Target, dihydroneopterin aldolase from Pseudomonadota: MVEYTILLEGLEVTIGLGIHDHERATPQRVAVSVWLTCAYDAVPADLIEAVVDYDYLRAGIRALAATRHIELQETLCEEVARLALAADPRVRSVKVRSMKLDVYPDARVGCEVERMRD

Starting antibody Fv: VH: QVQLQQSGPRLVRPSQTLSLTCAISGDSVTNKDVFWSWIRQSPSRGLEWLGRTFYLGVWINDYAVSVKSRITVNPDTSRNQFTLQLNSVTPEDTALYYCARDAFLNEDTTRTAIDYWGQGTLVTVSS VL: QSALTQPASVSGSPGQSITISCTGTSSDYVDMDGVNWYQQHPDKAPKVLLYEVSKRFSGVSSRFSGSKSGNTASLTISGLQAEDQADYHCSSLSFYLGIVFGGGTKLTVL

Co-folded model of the target and the binder:
Amino acid sequence: MVEYTILLEGLEVTIGLGIHDHERATPQRVAVSVWLTCAYDAVPADLIEAVVDYDYLRAGIRALAATRHIELQETLCEEVARLALAADPRVRSVKVRSMKLDVYPDARVGCEVERMRD
Amino acid sequence: QVQLQQSGPRLVRPSQTLSLTCAISGDSVTNKDVFWSWIRQSPSRGLEWLGRTFYLGVWINDYAVSVKSRITVNPDTSRNQFTLQLNSVTPEDTALYYCARDAFLNEDTTRTAIDYWGQGTLVTVSS
Amino acid sequence: QSALTQPASVSGSPGQSITISCTGTSSDYVDMDGVNWYQQHPDKAPKVLLYEVSKRFSGVSSRFSGSKSGNTASLTISGLQAEDQADYHCSSLSFYLGIVFGGGTKLTVL
Repeated sequence: MVEYTILLEGLEVTIGLGIHDHERATPQRVAVSVWLTCAYDAVPADLIEAVVDYDYLRAGIRALAATRHIELQETLCEEVARLALAADPRVRSVKVRSMKLDVYPDARVGCEVERMRD
Repeated sequence: QVQLQQSGPRLVRPSQTLSLTCAISGDSVTNKDVFWSWIRQSPSRGLEWLGRTFYLGVWINDYAVSVKSRITVNPDTSRNQFTLQLNSVTPEDTALYYCARDAFLNEDTTRTAIDYWGQGTLVTVSS
Repeated sequence: QSALTQPASVSGSPGQSITISCTGTSSDYVDMDGVNWYQQHPDKAPKVLLYEVSKRFSGVSSRFSGSKSGNTASLTISGLQAEDQADYHCSSLSFYLGIVFGGGTKLTVL
């Protein structure tokens, strides 16, 4: 068994997120990052189908952002983790970070979750 | 050229299931950059979005609250089409039904707009 | 009570400009920066004119323009022509309700 980390880092989406009145009124910019720990039985062949494809993850995060308001960043992170684990059984674990980009001019704040397949 | 062609019965009895089909040409129902939607139009309620489905390696549905207990949108990848099933219909479900493609027209945002509509199917629910 | 409010009808003469408004009735729930505009002629399916308030869909005449001020989006049709007589619908995502449409505005060209 060999493990590789696949990254999608800093995907910006415009999304309805948060519990405050101003957040419910207007979507905000959020950067989503995902780290996938992928397990293979052996070193994968040099073929695209032999490895985990992150294009569906990008599409999934964009589609989530295009749907309904999410109250908590924790919920957003959990949904992204669920999509990542469901998309390919070779994904053993996932770390998801969401960062609100517009809260402070000089800092970013967010939430991070790690989930295992079990 | 994307085209959406609708088919299905025009008359449904109360308490039965309304079932409509949308066949897609010029695009794939598994296109991960679009949503496949059903919308209806009536004189009393105007245009009303019912729900949509989209593909991310698995199928995900997003349904309007007003119908979510009765609606199913089913893709059929082998025929490149998607269906609407609306259970337990009443005369209030009488409407002109449209299928539609809801796409990310601006790559810089996650906002969508309906860029293609089916021709419409008038469904009457009568006792 | 629609989440988006439009006037029921507007009218204008050929060559004039007219404006159709679309106001969020609960701004906490509708993305007013994402308002789309659809044109619908009698017995026809709607067609997209504008998306994201002011962006014209491919092939749409520059006579159609859009703007937003506060919680109200506006569609403006300049150089009004007879074929502009139609119903006009605004739409956007309500983050709680899903996709919503305004009640529609019937434009009459006098």

The site centred on a target helix running from Asp55 to Thr67, whose alanines lay against heavy-chain aromatic residues. The following loop presented Arg68 to the heavy-chain framework and His69 to the light chain, while target strand residues Val13, Thr14 and Pro27 bordered the site. Residues are numbered sequentially along each chain. All structures and effects described here were computed by a predictive model, not measured, and real binding may differ.

The first design combined light-chain S27T and L93F. Ser27 had no stable target contact, whereas Leu93 in CDR-L3 rested against target Thr67. The predicted effect was negative, and the starting Fv remained the parent sequence. The complex could not be modelled reliably; a ring may have crowded Thr67, but neither swap was tested alone.

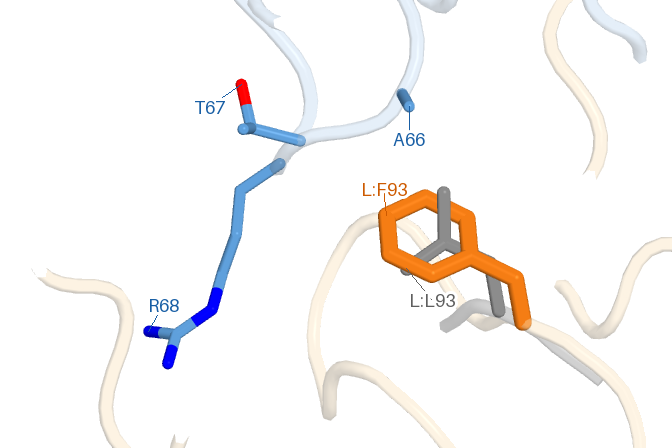
Light-chain L93F beside target Ala66, Thr67 and Arg68, with the old side chain in gray, the new one in orange and target residues in blue. Dashes in these pictures mark polar contacts in a single prediction; the text follows the consensus of the predictions, so the two can differ.

Heavy-chain F35W enlarged a CDR-H1 ring that lay across target Ala63, Ala66 and Thr67. Computed binding went down, and the swap was dropped. No dependable pose emerged, though an indole may be too large to sit this close to the helix.

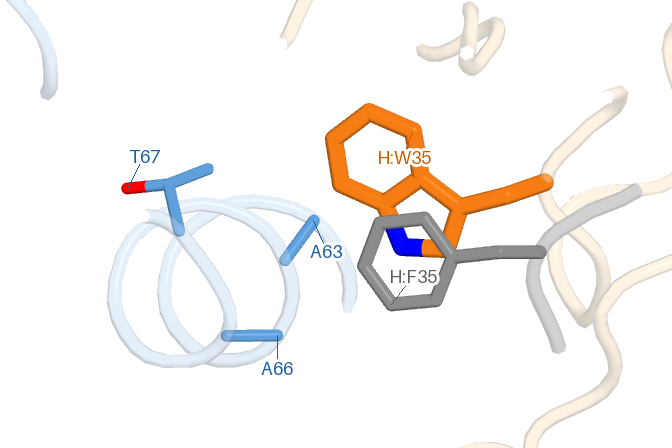
Heavy-chain F35W with target Ala63, Ala66 and Thr67.

Heavy-chain L56F was paired with light-chain F95G. Leu56 in CDR-H2 had touched target Ala59, Gly60 and Leu83. Phe95 in CDR-L3 had touched target Gly16, Pro27 and His69, sharing a backbone hydrogen bond with His69. This design was a far better predicted binder and became the parent sequence. Phe56 additionally reached target Tyr56, while Gly95 gave up the ring contacts but kept the hydrogen bond. Added packing or a less crowded light-chain loop could each have contributed.

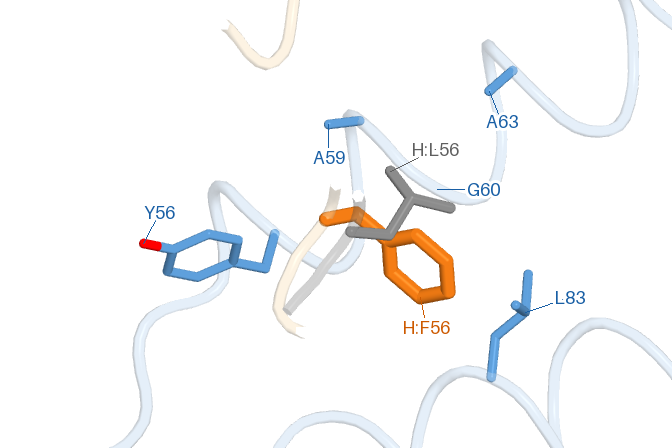
Heavy-chain L56F with target Tyr56, Ala59, Gly60 and Leu83.

Light-chain Y29N and D31E altered CDR-L1, where Tyr29 had met target Arg24 and Ala25, and Asp31 had met target Pro27. The pair was expected to hurt and was not kept. Glu31 still reached Pro27, but Asn29 retained only Arg24. Heavy-chain Glu107 gained a backbone hydrogen bond to target Arg62, and heavy-chain Phe56 lost contact with target Ala59. Losing the broad tyrosine ring was one plausible cost.

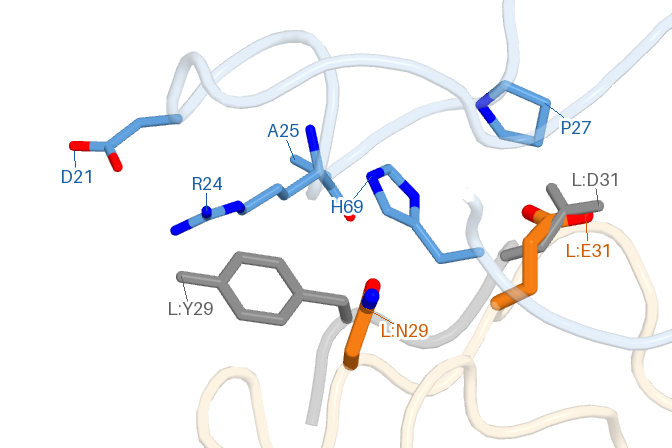
Light-chain Y29N and D31E with target Asp21, Arg24, Ala25 and Pro27.

Heavy-chain F54Y and T110V came together. Phe54 had contacted target Ala63, while Thr110 in CDR-H3 had nestled among target Val13, Arg62 and Ala65 and hydrogen-bonded to the backbone of Thr14. Computed binding fell sharply, so the parent sequence stood. No trustworthy pose was obtained. Valine resembles threonine in shape but lacks its hydrogen-bonding hydroxyl, a likely penalty, although the new tyrosine may also have contributed.

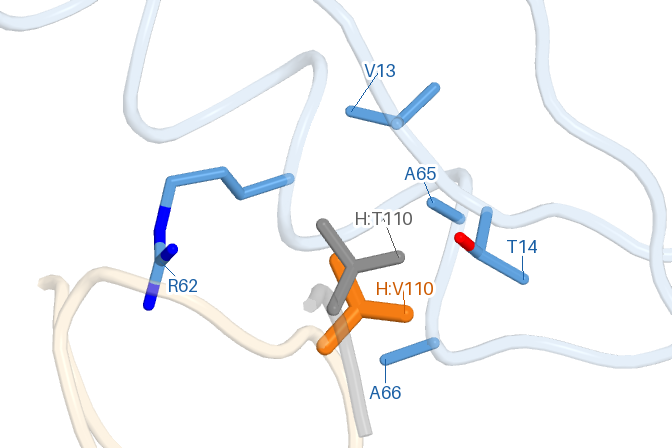
Heavy-chain T110V with target Val13, Thr14, Arg62 and Ala65.

Heavy-chain Y55E replaced a CDR-H2 tyrosine that only grazed target Tyr56. The swap was predicted to be helpful and was carried forward. Glu55 had no persistent target partner, though light-chain Tyr29 gained a hydrogen bond to target Asp21. Contacts at the swapped position did not explain the gain.

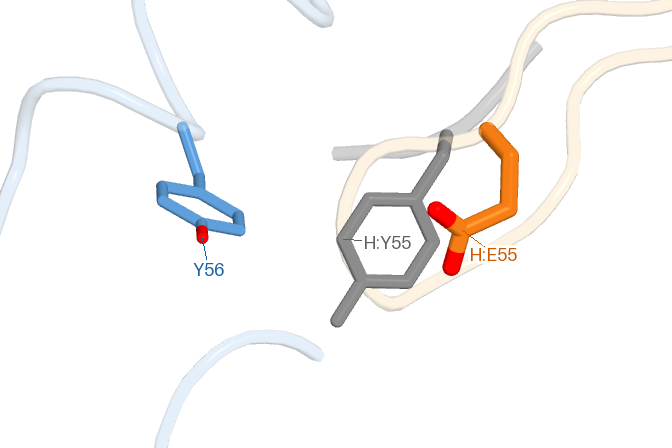
Heavy-chain Y55E near target Tyr56.

Heavy-chain F56W enlarged the ring then lying against target Tyr56, Gly60 and Leu83. Computed binding was about unchanged, and Phe56 stayed. Tryptophan kept those neighbours, reached target Leu57 and Ile61, and hydrogen-bonded to the backbone of target Tyr56. Extra contact with this patch apparently brought no net benefit.

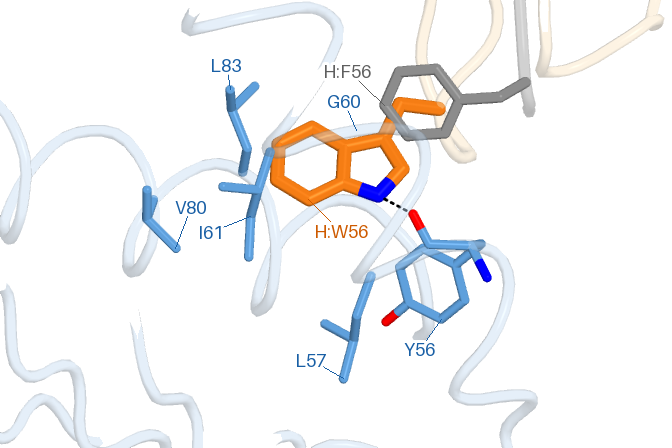
Heavy-chain F56W with target Tyr56, Leu57, Gly60, Ile61 and Leu83.

Light-chain G95P changed the glycine whose backbone paired with that of target His69. The predicted effect was strongly negative, and glycine was retained. Proline touched His69 but lost the hydrogen bond, plausibly because it lacks an amide hydrogen and restricts the backbone. New contacts elsewhere, including a salt bridge from heavy-chain Glu107 to target Arg58, did not compensate.

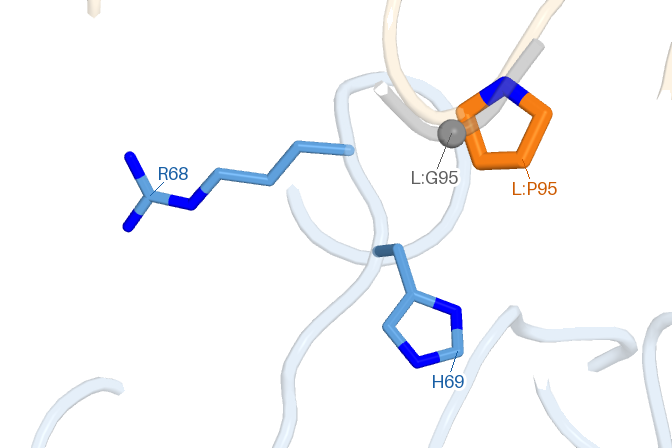
Light-chain G95P with target Arg68 and His69.

Heavy-chain T109V altered a CDR-H3 residue in only glancing contact with target Thr14 and Arg62. The design was a much poorer predicted binder and was set aside. Its placement was uncertain, and the sparse original contacts did not account for the loss. The threonine hydroxyl may have helped to shape the loop.

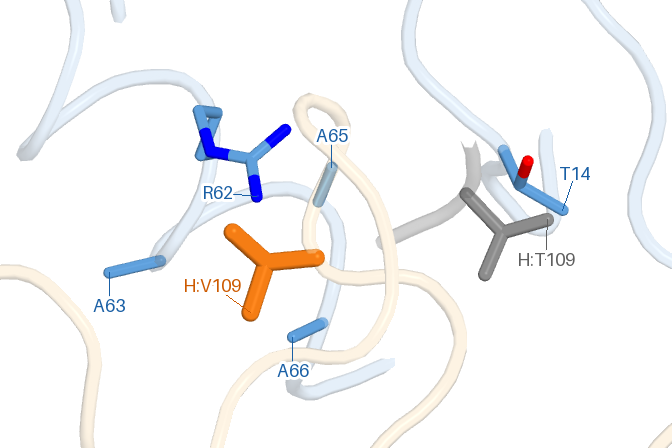
Heavy-chain T109V laid onto the parent sequence's pose, with target Thr14, Arg62, Ala65 and Ala66.

Heavy-chain F104D was combined with light-chain D31V. Phe104 had covered target Arg62 and Ala66, and Asp31 had adjoined target Pro27. Together the swaps were expected to hurt badly, and neither was kept. The model gave no reliable complex. Placing a carboxylate against the alanine-rich helix was probably costly despite the nearby arginine, but its effect could not be separated from the light-chain swap.

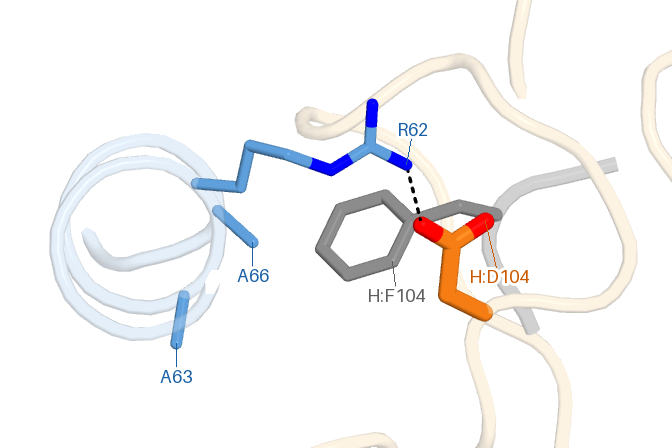
Heavy-chain F104D with target Arg62, Ala63 and Ala66.

Heavy-chain T109F put a ring in place of the threonine that brushed target Thr14 and Arg62. It was predicted to be very harmful, leaving the parent sequence unchanged. The pose was again unresolved. Since small and large nonpolar replacements fared alike, loss of the hydroxyl seemed a likelier cause than size alone.

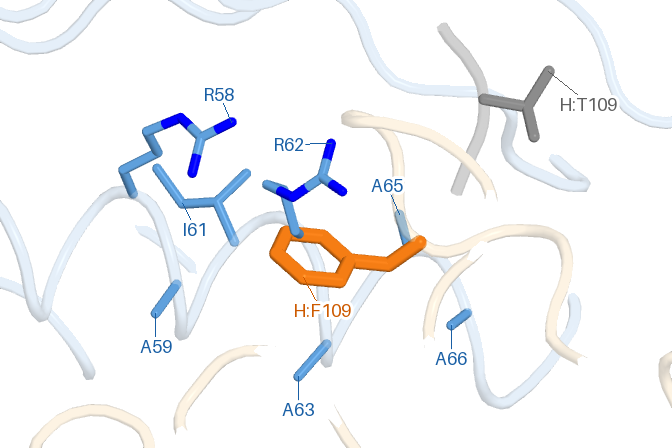
Heavy-chain T109F laid onto the parent sequence's pose, with target Arg58, Ile61, Arg62 and Ala65.

Heavy-chain F56L accompanied light-chain Y96F. Phe56 had contacted target Tyr56, Gly60 and Leu83; Tyr96 had leaned on target Arg24 and His69 and hydrogen-bonded to Arg24 and Glu71. The pair was predicted to be harmless but offered no clear gain and was not adopted. Leu56 no longer reached Leu83. Phe96 kept the ring contacts, lost the hydroxyl's bonds and made a backbone hydrogen bond to target Arg68. Unless the swaps offset each other, neither the heavy-chain ring nor the light-chain hydroxyl was essential, which suggested that F95G had supplied much of the earlier gain.

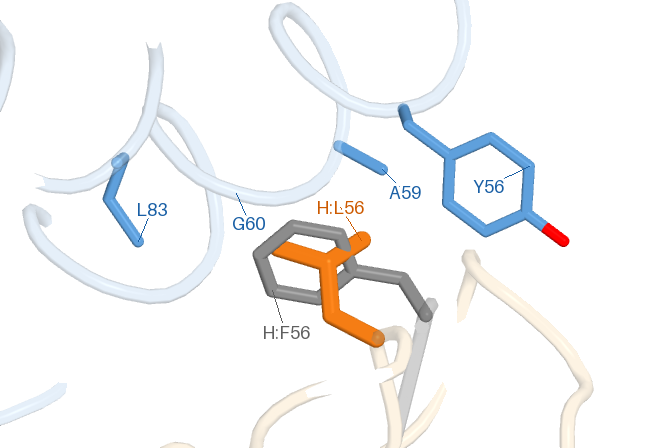
Heavy-chain F56L with target Tyr56, Ala59, Gly60 and Leu83.

Heavy-chain F56A cut the side chain facing target Tyr56, Gly60 and Leu83 to a methyl group. Computed binding went up, and this design became the parent sequence. Ala56 only skimmed the patch, while heavy-chain Val58 came against target Ala86. With leucine, phenylalanine and tryptophan performing similarly, a small residue may have let CDR-H2 settle in a way that none of the larger ones allowed.

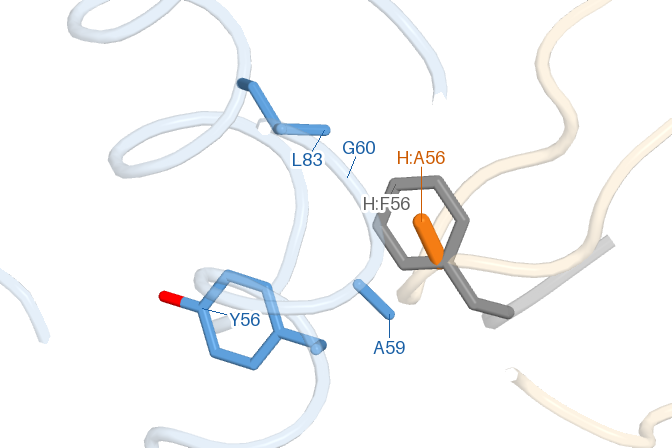
Heavy-chain F56A with target Tyr56, Ala59, Gly60 and Leu83.

Heavy-chain T110N was tested with light-chain Y96H. Thr110 had bonded to the target Thr14 backbone beside Val13, Arg62 and Ala65, and Tyr96 had engaged target Arg24, His69 and Glu71. The result was a poorer predicted binder, which was discarded. Asn110 bonded to the backbones of Thr14 and Ala65 but lost Val13, and His96 made only faint contact with target Arg24 and Arg68. Among other shifts, light-chain Tyr29 lost target Asp21, while heavy-chain Ile60 gained target Leu64 and Leu83. Reduced packing at either swapped position could have been responsible.

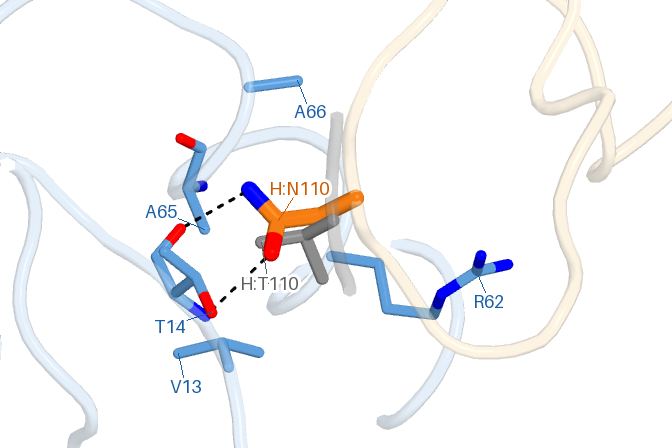
Heavy-chain T110N with target Val13, Thr14, Arg62 and Ala65.

Heavy-chain F54T removed a ring that rested on target Ala59 and Ala63. The predicted effect was roughly neutral, and Phe54 was kept. Thr54 scarcely reached Ala63, but heavy-chain Asp33 formed a salt bridge with target Arg58 and heavy-chain Ala56 closed onto Ala59, perhaps offsetting the loss.

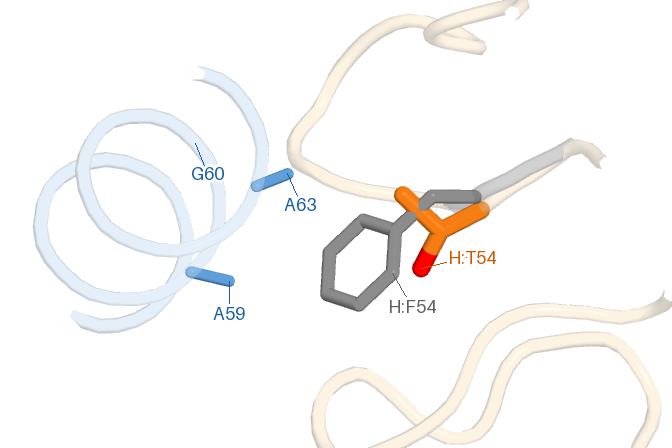
Heavy-chain F54T with target Ala59, Gly60 and Ala63.

The best design overall carried heavy-chain Y55E and L56A and light-chain F95G. It was a far better predicted binder than the start, with a confidently modelled interface.

Final sequence: VH: QVQLQQSGPRLVRPSQTLSLTCAISGDSVTNKDVFWSWIRQSPSRGLEWLGRTFEAGVWINDYAVSVKSRITVNPDTSRNQFTLQLNSVTPEDTALYYCARDAFLNEDTTRTAIDYWGQGTLVTVSS VL: QSALTQPASVSGSPGQSITISCTGTSSDYVDMDGVNWYQQHPDKAPKVLLYEVSKRFSGVSSRFSGSKSGNTASLTISGLQAEDQADYHCSSLSGYLGIVFGGGTKLTVL

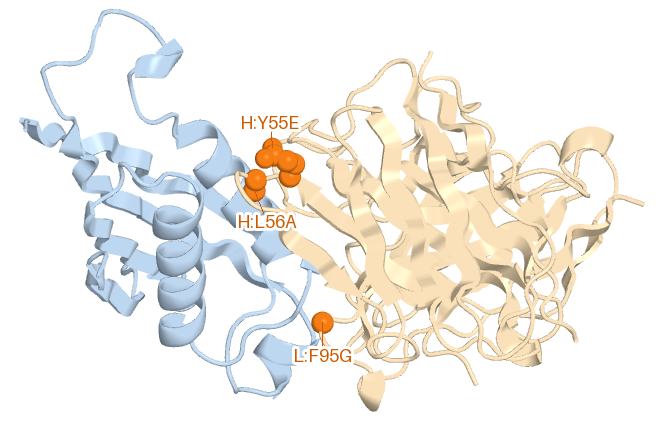
The final complex, with the target in pale blue, the binder in pale orange and side chains that differ from the start as orange spheres.

Overall, the predictions favored phenylalanine at heavy-chain 35 and probably 104, covering the helix around target Ala66, and threonine at heavy-chain 109 and probably 110, near target Thr14. Heavy-chain Arg52 bonded to the target Ala66 backbone, and heavy-chain Asp62 and Tyr63 held target Arg68, although these were never varied. On the light chain, the favored design had a glycine at 95 whose backbone paired with target His69, leucine at 93 against target Thr67, and six-membered aromatic rings at 29 and 96 beside target Arg24, with much of that evidence coming from paired swaps. Heavy-chain CDR-H2 needed little bulk: glutamate was preferred at 55 and alanine at 56, and the ring at 54 was dispensable. The clearest things to avoid, as modelled, were proline at light-chain 95, nonpolar replacements for heavy-chain Thr109 and tryptophan at heavy-chain 35.